# A minibinder against a Hymenobacter STAS/SEC14 domain protein

The starting design was a helical minibinder of 91 residues, set against a STAS/SEC14 domain-containing protein from Hymenobacter. All structures and binding changes described here were computed by a prediction model, not measured.

Target sequence: MMVTSVAIPVGSFKNEAAHLSIHPAGFLHLTWLPGSASGAATRAVFEYILHALHALGYSKVLSDQRQMVPPSNEDTAWYVLDWLPRAAEQGYRYGALVSANHLFARLALHSISQQAMRQSTLVYQHFDREDVAIDWLLAQQ

Starting binder: MSEKEFRKKVAKKLEETVDALENQDEDKAEEKYEDLLKFIKKSGLSKEEKAKTIEEMIEEAEQNPDDDPDKEALIVIRNLLEMAIEALENE

Modelled complex:
Amino acid sequence: MMVTSVAIPVGSFKNEAAHLSIHPAGFLHLTWLPGSASGAATRAVFEYILHALHALGYSKVLSDQRQMVPPSNEDTAWYVLDWLPRAAEQGYRYGALVSANHLFARLALHSISQQAMRQSTLVYQHFDREDVAIDWLLAQQ
Amino acid sequence: MSEKEFRKKVAKKLEETVDALENQDEDKAEEKYEDLLKFIKKSGLSKEEKAKTIEEMIEEAEQNPDDDPDKEALIVIRNLLEMAIEALENE
């Protein structure tokens, strides 16, 4: 007897931390919202990304970080130690990051992306403009 | 402008940014870092010459011992320089 699980439909997602949509060109389009979202809301975004990447077979995320504040140390540790290995195993490969407006957030997020690339096969690239980020992302194989 | 002069001015503006960050003066740190990026953009060197010099500065920041009391500042310096070279490449 085969055990069937209930699949969660894949579509747009939003909470207090971020909005996520499925871009017709084959990537997830993530927009982070201003302010300090709870750790639970932030982690829910990342769990939905995994669900969506898996369901769609996608390997590419555009992450608009322009309005982000620096993430907490706890959320950073969870992202690097828990989420990132699971995402890489599922085939997440390329992240185009539209850089945060505030320097402290930009510095923290840059450091996190560099650490992620040292510990995995992920490729992150930072951009000042979303259109350039999208062009780069679509050129990746 | 010479590559040596470019490097000195980048280092000075970077020092000003790091000083503001160490004082936790977020507005001043952002102002000083934007001054650095504007200087890099407007300097008369080619993009390739600018990138080469900044990459050399990154390599120097990476060579300090792990127990150096300035290690945290050097990590910040490395990240700021990496961000600057990415901004240059996105022009």

The binder sat mainly against the target helix carrying Leu103, Phe104, Arg106, Leu107 and His110. Leu21, on binder helix 1, touched Phe104, while helix 2 contributed Glu26, Tyr33 and Glu34. Binder helix 4 brought Asn79, Leu80, Glu82 and Met83 against the target helix, and its Glu86 and Asn90 reached His126 on a target strand.

## Contacts around His110 and Phe104

Round 1 changed the binder's Glu82 to His. The glutamate had rested against the target's His110 and hydrogen bonded to it. The model said the substitution weakened the interface. It could not place the variant reliably, but a neutral ring was probably a poorer partner for His110 than a carboxylate.

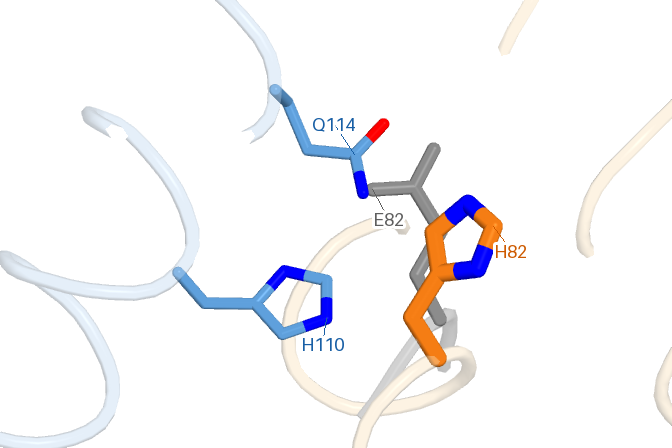
Glu82 to His beside target His110 and Gln114, with the old side chain gray, the new one orange and target residues blue. Only one of the repeated predictions is pictured each time, with dashes for its possible hydrogen bonds; the text goes by what most predictions agree on, which may be fewer bonds.

Round 2 tried Glu26 to Lys, where the binder's glutamate had leaned on the target's Phe104. Predicted binding dropped. No dependable pose emerged. Lysine could also have offered an aliphatic stem to the ring, so the reversed charge may have been the cause.

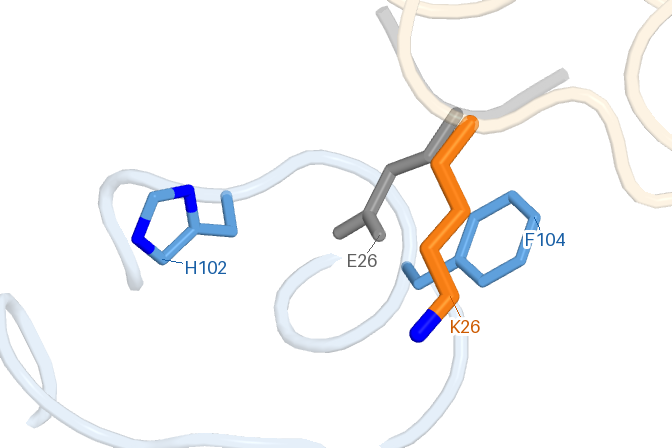
Glu26 to Lys near target His102 and Phe104.

Round 3 substituted the binder's Leu21 to Tyr, at another contact with Phe104. In the prediction, the variant roughly matched the running best and was not kept. Tyrosine touched both Phe104 and Leu107, suggesting room for a ring but little to gain from one.

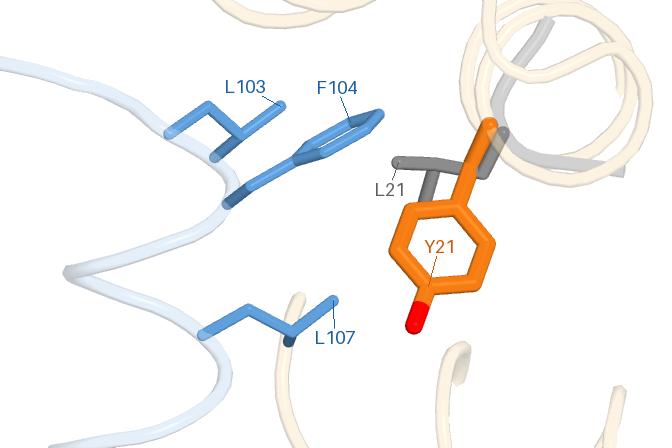
Leu21 to Tyr with target Leu103, Phe104 and Leu107.

In round 4, the binder's Glu86 to Leu replaced a side chain that had hydrogen bonded to the target's His110 and lain against His126. The model's estimate was that binding weakened. The pose was uncertain, though a purely hydrophobic side chain seemed ill suited to a spot between two histidines.

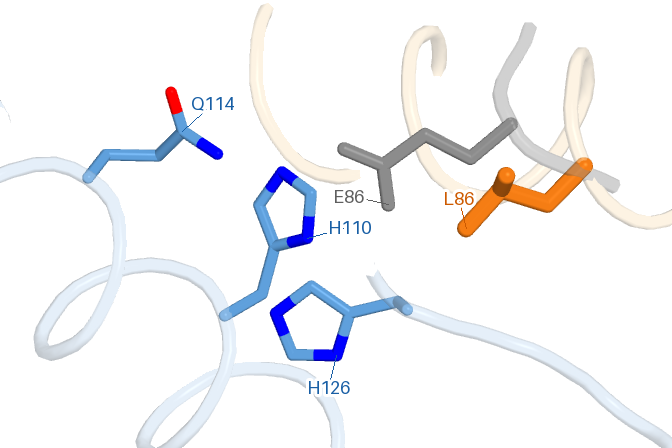
Glu86 to Leu among target His110, Gln114 and His126.

## The face around Leu103 and Arg106

Round 5 changed the binder's Glu34 to Trp. The glutamate had formed a salt bridge with the target's Arg106. The mutant's computed binding was diminished. It had no trustworthy pose, and the likely cost was the lost charge pair, although the bulk of the indole may have contributed.

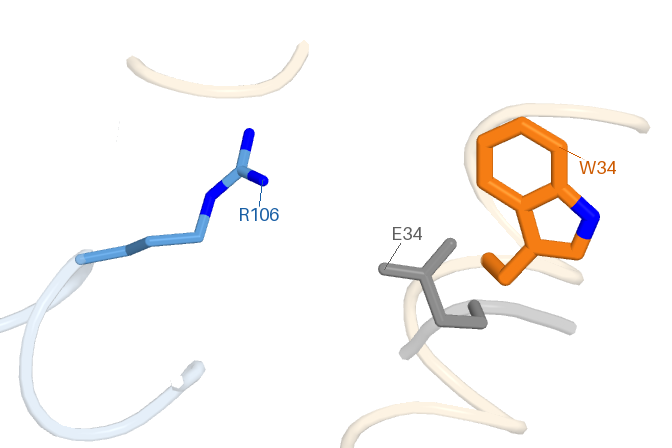
Glu34 to Trp beside target Arg106.

Round 6 took the binder's Tyr33 to Phe, where the ring had rested on the target's Leu103. Grafting this onto the running best greatly loosened its predicted grip, leaving the placement unclear. Only a hydroxyl had gone, so that group apparently mattered, but the known contacts did not show why.

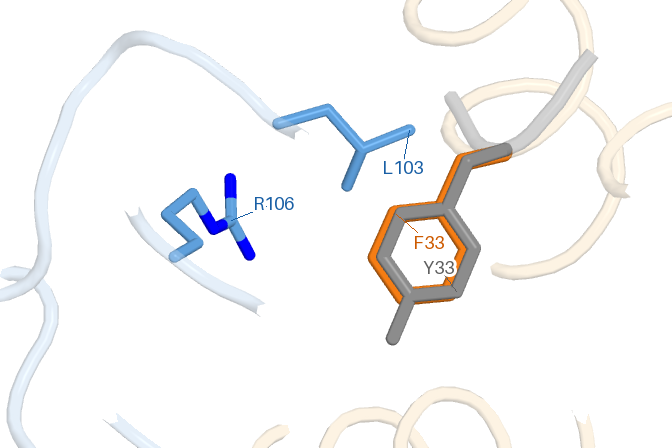
Tyr33 to Phe with target Leu103 and Arg106.

Round 7 changed the binder's Met83 to Tyr. Methionine had nestled against the target's Arg106, Leu107 and His110. According to the model, this weakened the interface severely. No reliable pose was found, and a rigid ring may have been unable to follow a surface that suited a flexible chain.

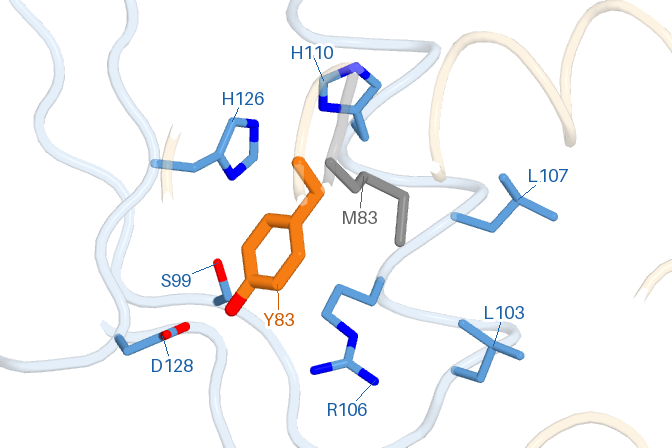
Met83 to Tyr, overlaid on the earlier design's pose, with nearby target residues including Arg106, Leu107 and His110.

Round 8 tried Met83 to Thr at the same contact with Arg106, Leu107 and His110. Binding fell sharply in the model, again without a settled pose. Short, branched threonine probably could not span those residues, and it also favors helices less. Together, the two variants suggested a need for both reach and flexibility.

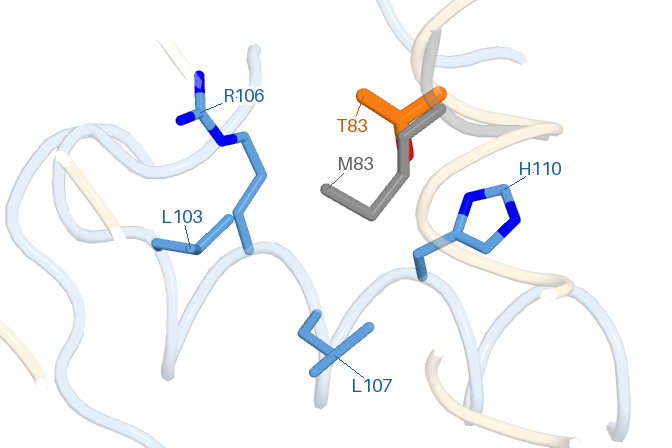
Met83 to Thr, overlaid on the earlier design's pose, with target Leu103, Arg106, Leu107 and His110.

## The His102 loop and its surroundings

Round 9 substituted the binder's Glu30 to Asp. The glutamate had only grazed the target's Asn101, His102 and Leu103. The variant was predicted to outperform the running best and took its place. Aspartate lay against His102 and hydrogen bonded to both that residue and the Leu103 backbone. Being one methylene shorter probably positioned the carboxylate well at the start of the target helix, where backbone amides tend to be free.

Elsewhere, the binder's Leu80 gained contact with Leu103, and its Arg78 was no longer close to the like charge of the target's Arg118. Binder Glu82 stopped packing against His110.

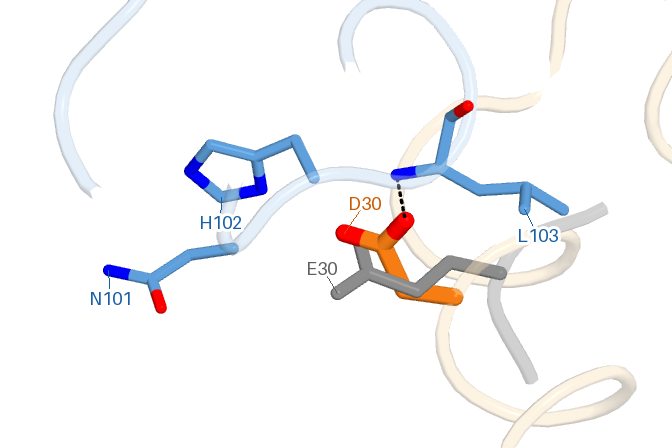
Glu30 to Asp with target Asn101, His102 and Leu103.

Round 10 changed the binder's Leu21 to Val, in a design where leucine now touched the target's Leu103, Phe104 and Leu107. Binding was expected to stay about the same, and leucine was retained. Valine reached only Phe104, while the binder's Lys41 gained a salt bridge to the target's Asp128. Either the two leucine contacts mattered little or the new pair offset their loss.

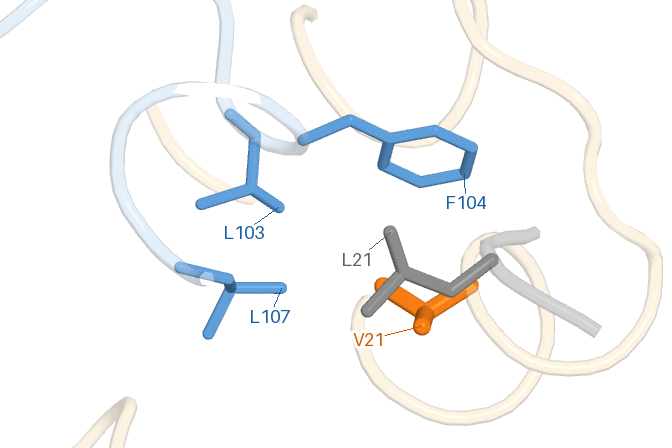
Leu21 to Val with target Leu103, Phe104 and Leu107.

## Helix 3 and the hydrophobic patch

In round 11, Pro65 to Ile altered a residue on binder helix 3 that had no lasting contact with the target. The mutant showed enhanced binding in the model and became the running best, carrying Asp30 with it. Isoleucine made no steady contact either, and the binder's Leu80 lost its contact with the target's Leu107. The contacts did not explain the gain, though removing proline may have changed the binder's backbone preferences.

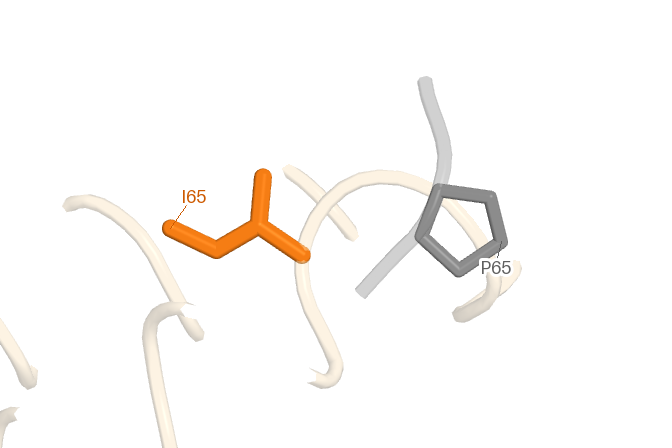
Pro65 to Ile, with the old binder overlaid on the new pose and no target residue close enough to draw.

Round 12 took the binder's Leu80 to Phe, where leucine had touched the target's Leu103. Added to the running best, it loosened the modelled grip considerably. The variant could not be positioned with confidence, and the larger ring plausibly crowded a snug spot.

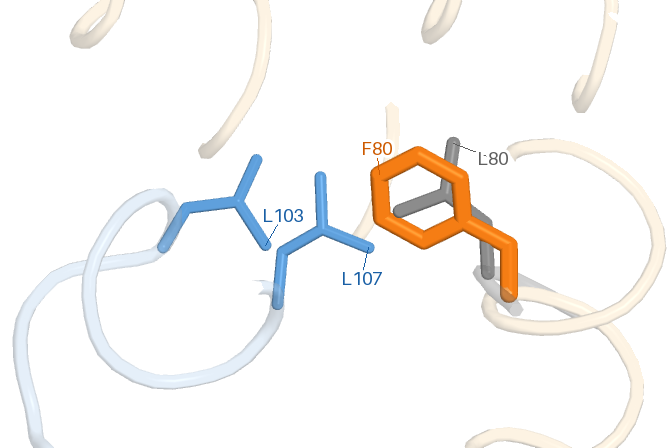
Leu80 to Phe with target Leu103 and Leu107.

Round 13 changed the binder's Glu26 to Tyr, at its contact with the target's Phe104. The model indicated a much weaker interface. Tyrosine still lay against Phe104, but the binder's Asp30 no longer packed against the target's His102. Both lysine and tyrosine had removed a negative charge near the start of the target helix, which may have mattered more than covering Phe104.

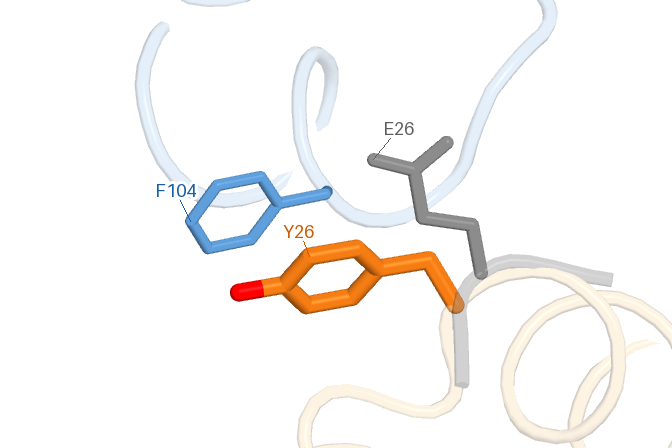
Glu26 to Tyr beside target Phe104.

Round 14 tried Asp30 to Arg, replacing the binder's hydrogen bond partner for the target's His102 and Leu103 backbone. Computed binding dropped steeply, and no clear pose remained. Arginine is long and positive and cannot accept a hydrogen bond from a backbone amide, which fit the idea that this site preferred a short acid.

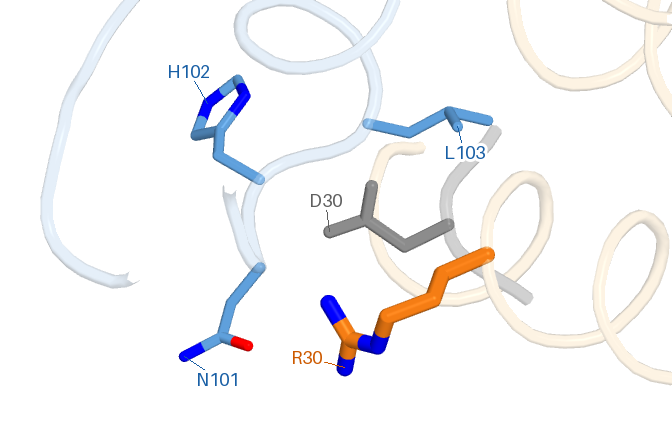
Asp30 to Arg with target Asn101, His102 and Leu103.

Round 15 substituted the binder's Leu21 to Trp, with leucine then touching the target's Leu103 and Phe104. The variant underperformed the running best in the prediction. Tryptophan touched only Phe104, and the binder's Tyr33 lost a contact with Arg106, although Leu80 regained Leu107. Since valine and tyrosine had been tolerated, the indole may have exceeded the space available.

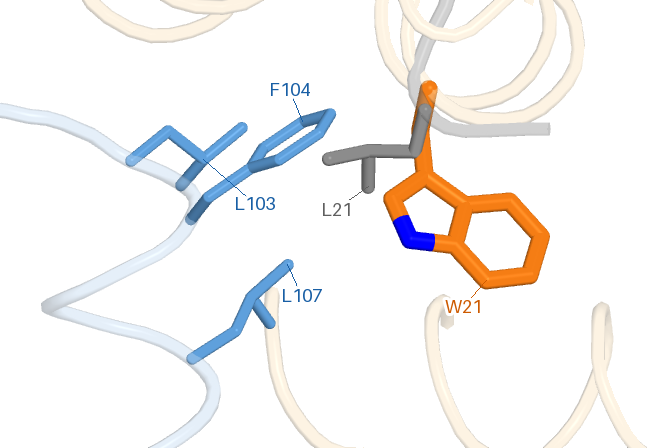
Leu21 to Trp with target Leu103, Phe104 and Leu107.

## The Asp128 edge and helix 3

Round 16 changed Leu37 to Arg on binder helix 2, where leucine had made no persistent contact with the target. The model's estimate was that binding strengthened, and the variant became the running best. Arginine formed a salt bridge with the target's Asp128, which apparently outweighed its closeness to the positive Arg106. The binder's Leu80 also picked up Leu107, and its Glu86 gained contact with the target's Gln125 and a hydrogen bond to the His126 backbone.

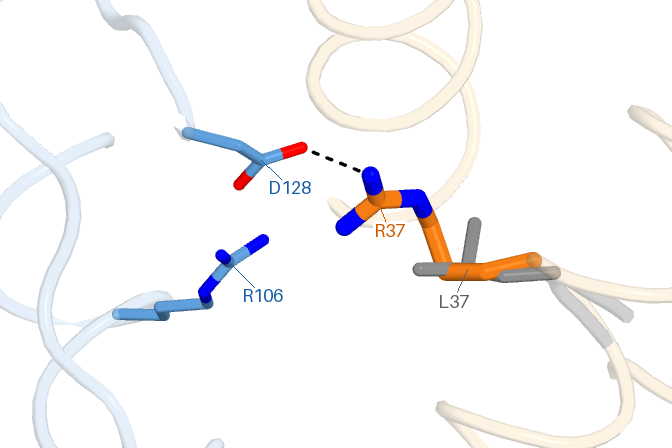
Leu37 to Arg with target Arg106 and Asp128.

In round 17, Thr53 to Val altered another residue on binder helix 3 with no steady target contact. The mutant's predicted binding was essentially preserved, and threonine stayed. Valine also remained clear of the target, so exchanging a hydroxyl for a methyl probably had little to act on.

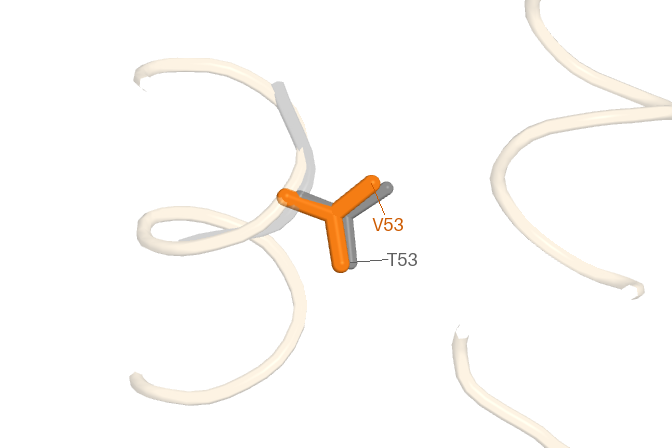
Thr53 to Val, with no target residue close enough to draw.

## The whole interface

The best design overall came from round 16 and carried Glu30 to Asp, Pro65 to Ile and Leu37 to Arg. It was predicted to bind far better than the starting design, with a confidently modelled interface.

Final binder: MSEKEFRKKVAKKLEETVDALENQDEDKADEKYEDLRKFIKKSGLSKEEKAKTIEEMIEEAEQNIDDDPDKEALIVIRNLLEMAIEALENE

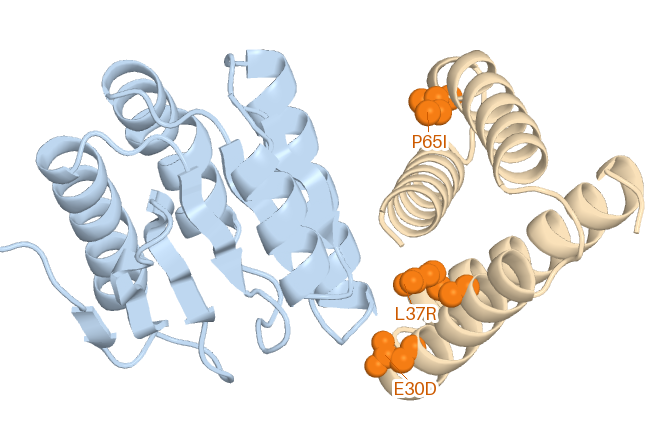
The final complex, with the target pale blue, the binder pale orange and side chains that differ from the start as orange spheres.

## What the target wanted

At the center, the predictions favored flexible Met83 against the target's Arg106, Leu107 and His110, Leu80 against Leu103 and Leu107, and Tyr33, hydroxyl included, against Leu103 and Arg106. Binder position 21, beside the target's Phe104, was more forgiving, accepting Leu, Val or Tyr but not Trp.

Around that center, they favored charged side chains on the binder: a short acid at 30 for the target's His102 and Leu103 backbone, Arg37 for Asp128, and Glu82 and Glu86 toward His110 and His126. Glutamate also beat the alternatives tried at 26 and 34. Away from the interface, Ile was preferred to Pro at 65, for reasons that remained unclear.

The predictions argued against enlarging binder positions 80 or 83 to aromatics, shortening 83 to Thr, or trading the interface acids for positive, aromatic or hydrophobic side chains.